# Minibinder swaps against an Arm DNA-binding domain

The target is an Arm DNA-binding domain-containing protein from Rhodobacterales.

Target sequence: MPVLSDAKVRALKPKEKPYKQADFDGLFLLVNPGGSKLWRCKYRWMGKEKLLSFGKYPDLSLKQARAQRDDARKLLAEPQFPSRPPWLC

Starting binder: SRAEEVRRMYKRILRRYEDEPYALRALAEFLIDQYNETFDDDLKEVYEEVLIEVDNRIDELEKEQQ

All structures and binding outcomes here are computed predictions; none has been measured.

## I32K/K44A/L51A

The I32K/K44A/L51A mutant ranks far worse than the starting design, and its position on the target is uncertain. In the starting binder, Lys44 hydrogen-bonds to the backbone of target Glu49, Leu51 rests against target Arg40, and Ile32 grazes target Leu51 and Ser53. The alanines shorten two contacting side chains while Lys32 adds positive charge near a basic surface, so any of the three could be responsible.

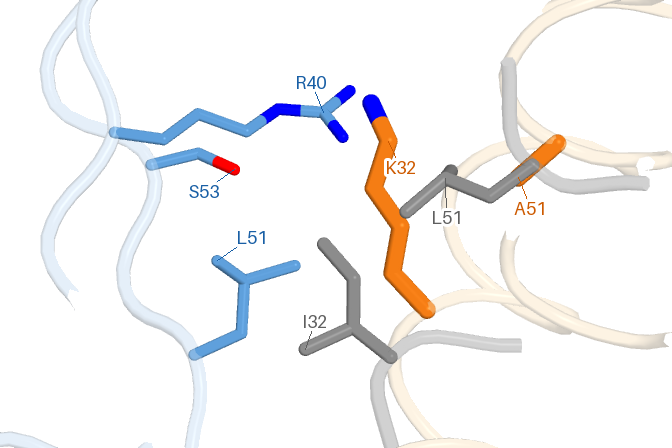
I32K and L51A near target Arg40, Leu51 and Ser53, with old side chains gray, new ones orange and target residues blue. Dashes in these pictures mark polar contacts in a single prediction; the text follows the consensus of the predictions, so the two can differ.

## N36Y/F39W/L51I

With N36Y/F39W/L51I, predicted affinity is much lower, and no reliable complex emerges. Binder Asn36 normally lies against target Lys50 and hydrogen-bonds to the backbone of target Leu51, while binder Phe39 leans on target Lys48. Larger rings may not fit along this strand, though their effect cannot be separated from that of L51I.

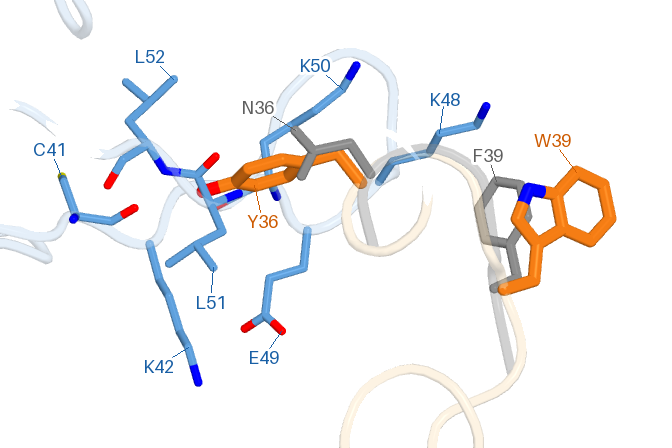
N36Y and F39W overlaid on the earlier pose, near target Lys48, Lys50 and Leu51.

## L51V

L51V leaves the ranking essentially unchanged and is not kept. The shorter valine, on binder helix 3, only brushes target Arg40, which suggests that the leucine's nonpolar contact contributes little.

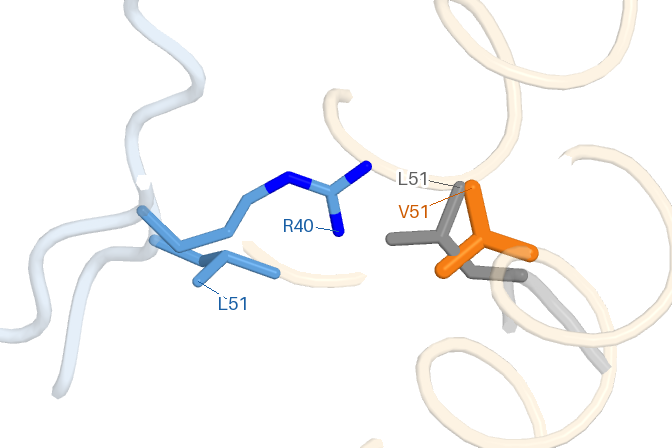
L51V beside target Arg40 and Leu51.

## D19N/E29K/E53M

D19N/E29K/E53M ranks better and becomes the working design. These binder positions, in a loop, helix 2 and helix 3 respectively, have no lasting contact with the target before or after, so contacts do not explain the gain.

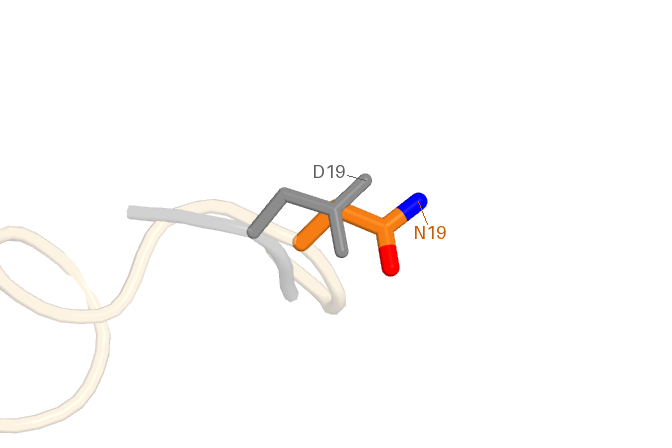
D19N, with no target residue close enough to draw.

## K44N/E48M/I52V

Predicted affinity is lower for K44N/E48M/I52V than for the working design. Binder Met48 cannot replace the glutamate's salt bridges to target Lys20 and Lys42, and Val52 keeps target Pro18 but no longer reaches Leu30. Binder Asn44 and Tyr35 also lose their hydrogen bonds to target Glu49. New backbone hydrogen bonds from binder Tyr35 and Thr38 to target Lys48 apparently do not compensate.

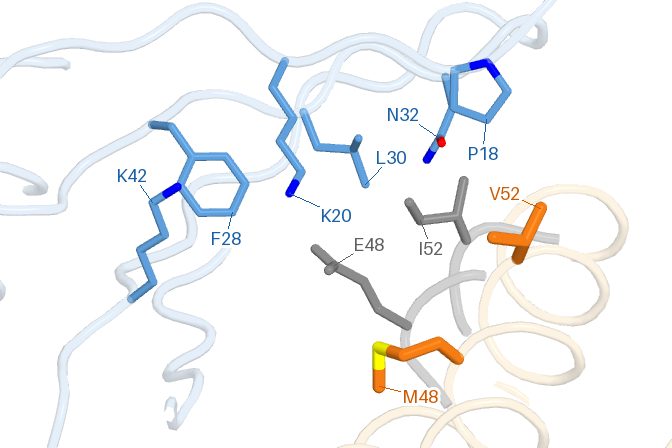
I52V and E48M near target Pro18, Lys20, Leu30 and Lys42.

## K44R/E48W/K63H

K44R/E48W/K63H ranks far worse, with no dependable binding geometry. Binder Trp48 puts a bulky neutral ring where glutamate pairs with two target lysines, a plausible cause. However, the other swaps replace the binder lysines that hydrogen-bond to the backbones of target Glu49 and Gly34, and may contribute.

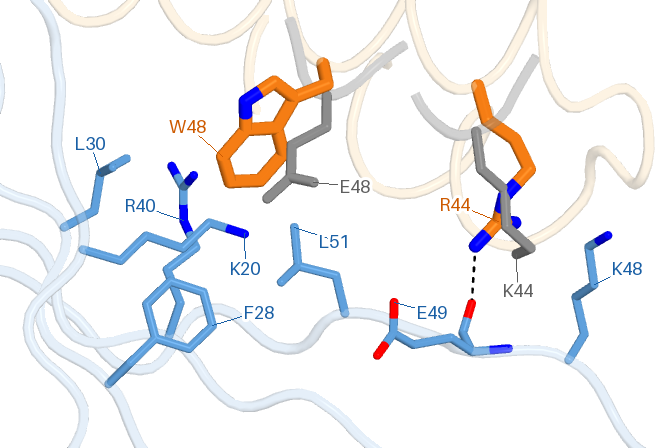
E48W and K44R near target Lys20, Phe28 and Glu49.

## Y35F

Y35F alone gives a much lower predicted affinity. The ring on binder helix 2 still sits against target Glu49, Lys50 and Leu51, but without a hydroxyl it cannot hydrogen-bond to Glu49. Since the packing survives, that hydrogen bond appears to be a key part of the interface.

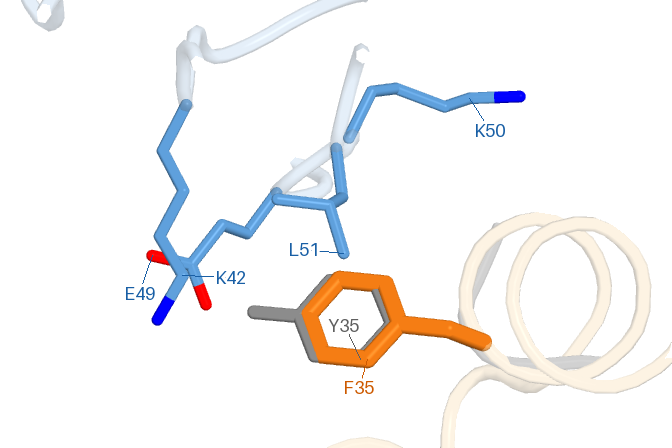
Y35F beside target Glu49, Lys50 and Leu51.

## T38S/F39D/L51N

The T38S/F39D/L51N mutant ranks better and takes over as the working design. In the binder loop, Asp39 forms a salt bridge with target Lys48, where phenylalanine only made nonpolar contact. Binder Asn51 likewise trades packing for a hydrogen bond to target Arg40, while position 38 stays out of steady contact. Binder Asn36 gains a backbone hydrogen bond to target Lys50, and Tyr35 loses its packing against target Glu49. Polar partners seem to suit these basic residues, though no swap is isolated.

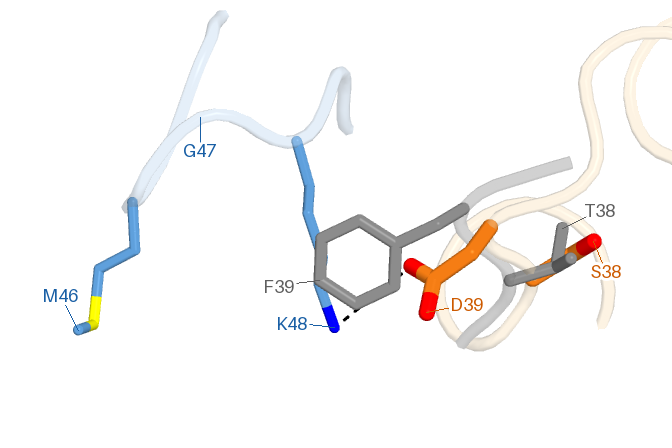
F39D and T38S near target Met46, Gly47 and Lys48.

## D59Y

Predicted affinity is higher with D59Y, which is carried forward. The aspartate, late in binder helix 3, hydrogen-bonds to target Ser36 and touches Gly34. Tyrosine gives up those hydrogen bonds and lies across target Gly34, Gly35 and Ser36. Glycines leave the backbone exposed, so a flat ring probably covers this turn better than a small charged group.

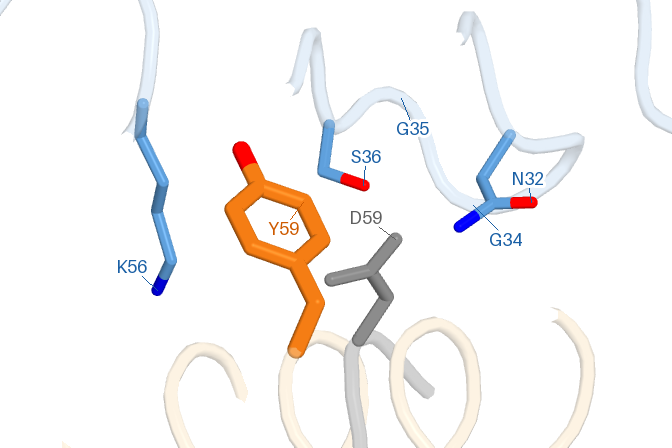
D59Y beside target Gly34, Gly35 and Ser36.

## Y10M/I13L/D55T

Y10M/I13L/D55T ranks far below the working design and cannot be placed reliably. Binder Tyr10 and Ile13, on helix 1, make no regular target contact. Binder Asp55 lies against target Leu38 and forms a salt bridge with Arg40, which neutral threonine cannot do, making D55T the likeliest cause.

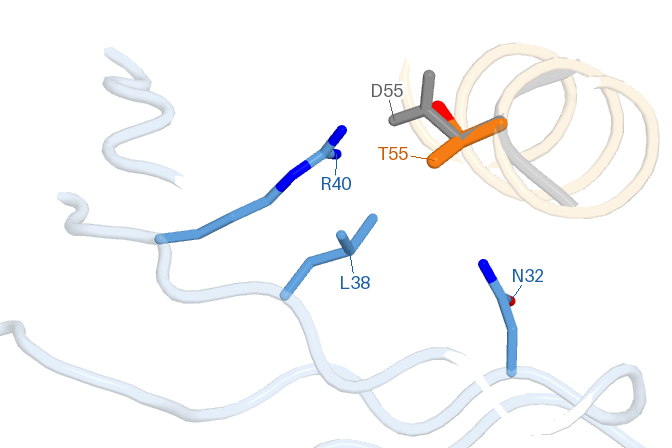
D55T overlaid on the earlier pose, near target Asn32, Leu38 and Arg40.

## Y10M/L27F/D55T

For Y10M/L27F/D55T, predicted affinity is also much lower, and the docking is unresolved. Binder Leu27, on helix 2, has no steady target contact either. Suspicion stays on the loss of binder Asp55, although Y10M is common to both mutants too.

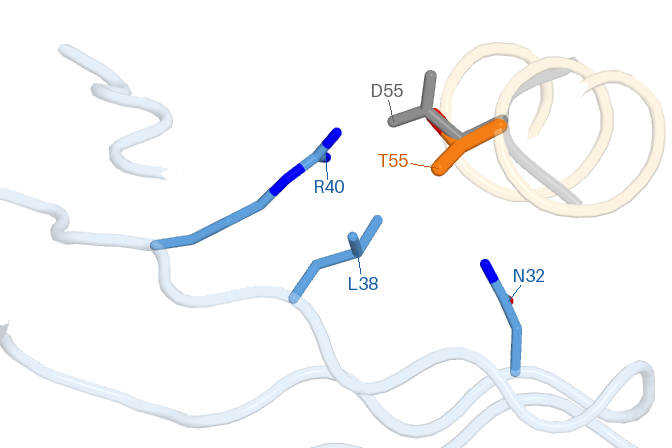
D55T in this mutant, overlaid on the earlier pose near target Leu38 and Arg40.

## P21I/V54A/D55T

The P21I/V54A/D55T mutant ranks far worse, again without a trustworthy complex. Neither Pro21 nor Val54 of the binder normally engages the target. Tyr10 is intact this time, leaving the missing carboxylate opposite target Arg40 as the shared feature.

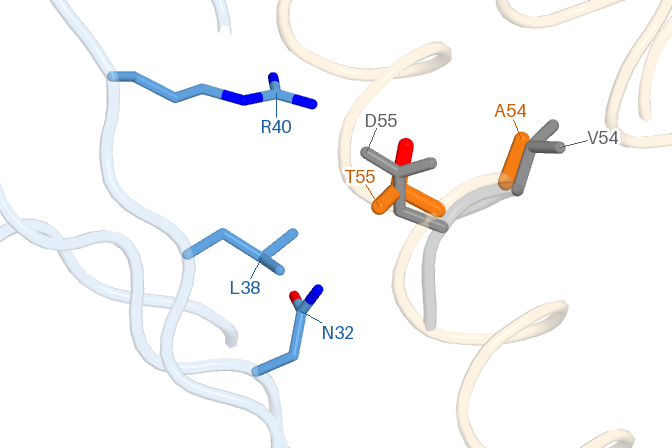
D55T and V54A overlaid on the earlier pose, near target Asn32, Leu38 and Arg40.

## N36R/E48K/N51L

N36R/E48K/N51L has a far lower predicted affinity and no well-defined placement. Binder Lys48 reverses the charge facing target Lys20 and Lys42, and Arg36 brings another positive charge to the position beside target Lys50. Repulsion is a reasonable inference. Binder Leu51 also cannot make the asparagine's hydrogen bond to target Arg40, though earlier designs tolerate leucine there.

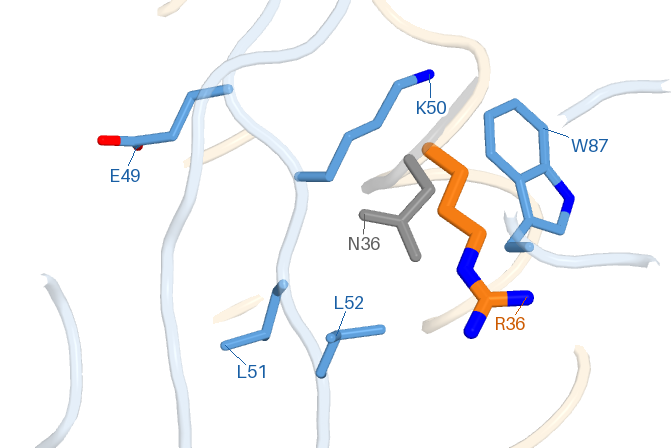
N36R overlaid on the earlier pose, near target Glu49, Lys50 and Leu51.

## D55T

On its own, D55T ranks far worse, and the binder's position is again unclear. This swap is therefore enough to account for the three triple mutants that contain it. Threonine is neutral and branches close to the backbone, so it probably cannot reproduce the aspartate's pairing with target Arg40 or its fit against Leu38.

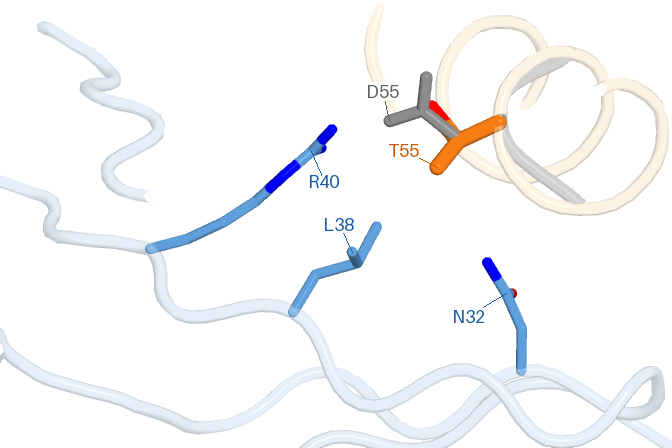
The single D55T swap overlaid on the earlier pose, near target Asn32, Leu38 and Arg40.

## I32V/D39E/N51D

I32V/D39E/N51D ranks worse than the working design. Binder Glu39 keeps the salt bridge to target Lys48, while Val32 grazes less of the target than isoleucine does. Binder Asp51 forms a salt bridge with target Arg40, but Asp55 loses its own and instead hydrogen-bonds to target Asn32 and Ser36. The neighboring aspartates may compete for one arginine, although this mutant does not isolate that effect.

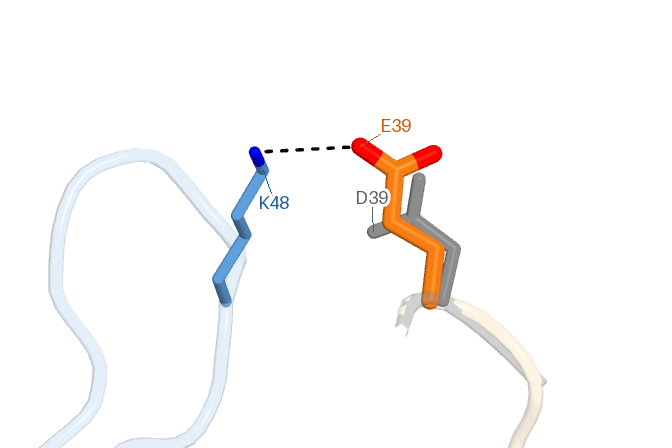
D39E beside target Lys48.

## Y35W/N51S/Y59D

Predicted affinity is far lower with Y35W/N51S/Y59D. Binder Trp35 keeps the ring contacts but loses the hydrogen bond to target Glu49, echoing Y35F. Binder Ser51 no longer holds target Arg40, and Asp59 undoes the favorable tyrosine swap. Elsewhere, binder Lys44, Glu48 and Ile52 lose target Glu49, Lys42 and Leu30, respectively. New contacts from binder Asn36 and Glu37 to target Trp87 do not seem to offset these losses.

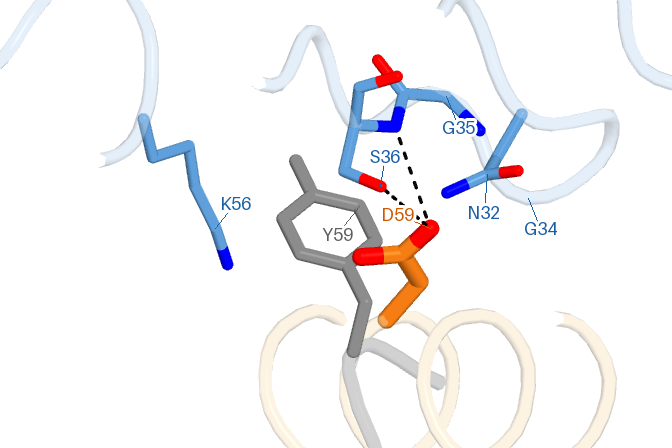
Y59D beside target Gly34, Gly35 and Ser36.

## V54A

V54A ranks about level with the working design, which stays as it is. Neither side chain at this helix 3 position has a steady target contact, consistent with a neutral result.

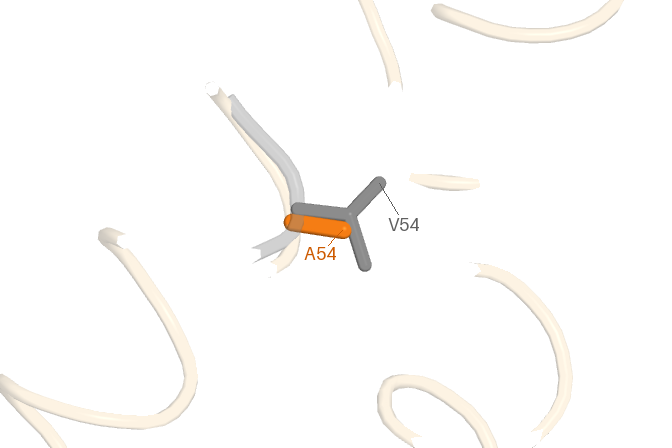
V54A, with no target residue near enough to show.

## L43V/N56F/Y59D

The L43V/N56F/Y59D mutant ranks worse. Binder Phe56 settles against target Pro18 and Pro33, giving up the asparagine's contact with target Asn32 and its hydrogen bond to the Gly34 backbone. Binder Asp59 hydrogen-bonds to target Ser36 but leaves the glycines, while position 43 stays out of contact. Given the D59Y result, losing the tyrosine probably explains at least part of the drop.

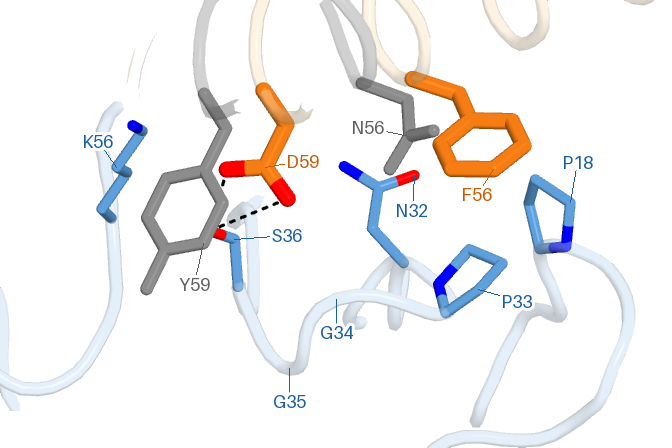
Y59D and N56F near target Pro18, Pro33, Gly34 and Ser36.

## D39R/E48S/N56Q

With D39R/E48S/N56Q, predicted affinity is much lower and the binding arrangement is uncertain. Binder Arg39 sets a positive charge against target Lys48, and Ser48 cannot form salt bridges with target Lys20 and Lys42. The longer binder Gln56 may also miss the backbone of target Gly34. Lost charge pairing is the likely explanation, though the swaps cannot be separated.

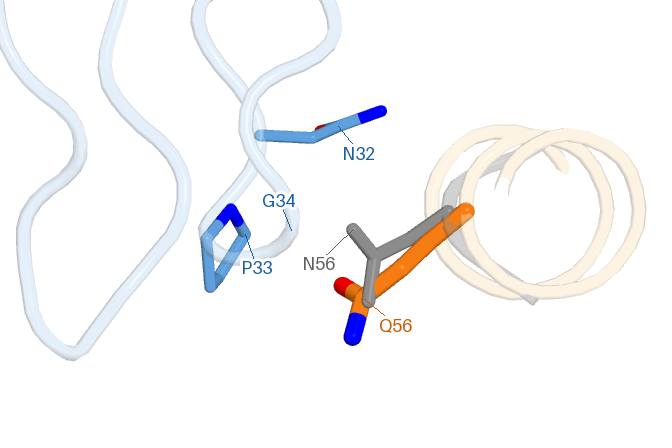
N56Q near target Asn32, Pro33 and Gly34.

## What the predictions favor

The best design carries D19N/E29K/T38S/F39D/L51N/E53M/D59Y. It ranks far better than the starting binder, and its interface is predicted with confidence.

Final sequence: SRAEEVRRMYKRILRRYENEPYALRALAKFLIDQYNESDDDDLKEVYEEVNIMVDNRIYELEKEQQ

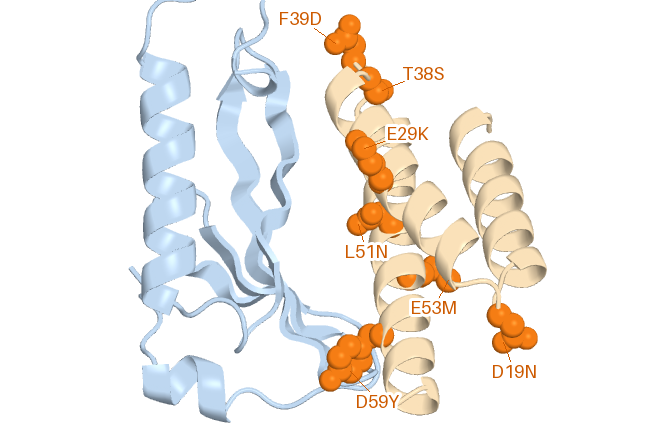
The final complex, with the target pale blue, the binder pale orange and side chains that differ from the start as orange spheres.

The predictions favor a binder that meets the target's basic strands with well-placed acidic side chains. Binder Asp55, opposite target Arg40, has the clearest support. Binder Glu48 pairs with target Lys20 and Lys42, Asp39 with target Lys48, and Glu62 with target Lys56, though Glu62 is never varied. At binder position 51, neutral asparagine hydrogen-bonds to target Arg40 while leaving the Asp55 salt bridge intact.

Two binder tyrosines have distinct roles: Tyr35 appears to need its hydroxyl for target Glu49, and Tyr59 offers a flat ring to the target's Gly34–Ser36 turn. Binder Ile52 supplies nonpolar contact with target Pro18 and Leu30, and binder Asn36, Lys44, Asn56 and Lys63 hydrogen-bond to the target backbone. These last five change only in combined mutants, so their individual importance is less certain.

The binder swaps to avoid most clearly are Y35F and D55T. On evidence from combined mutants, the predictions also disfavor removing the acid at 48, placing positive charges at 36, 39 or 48, and adding a second acid at 51 next to Asp55.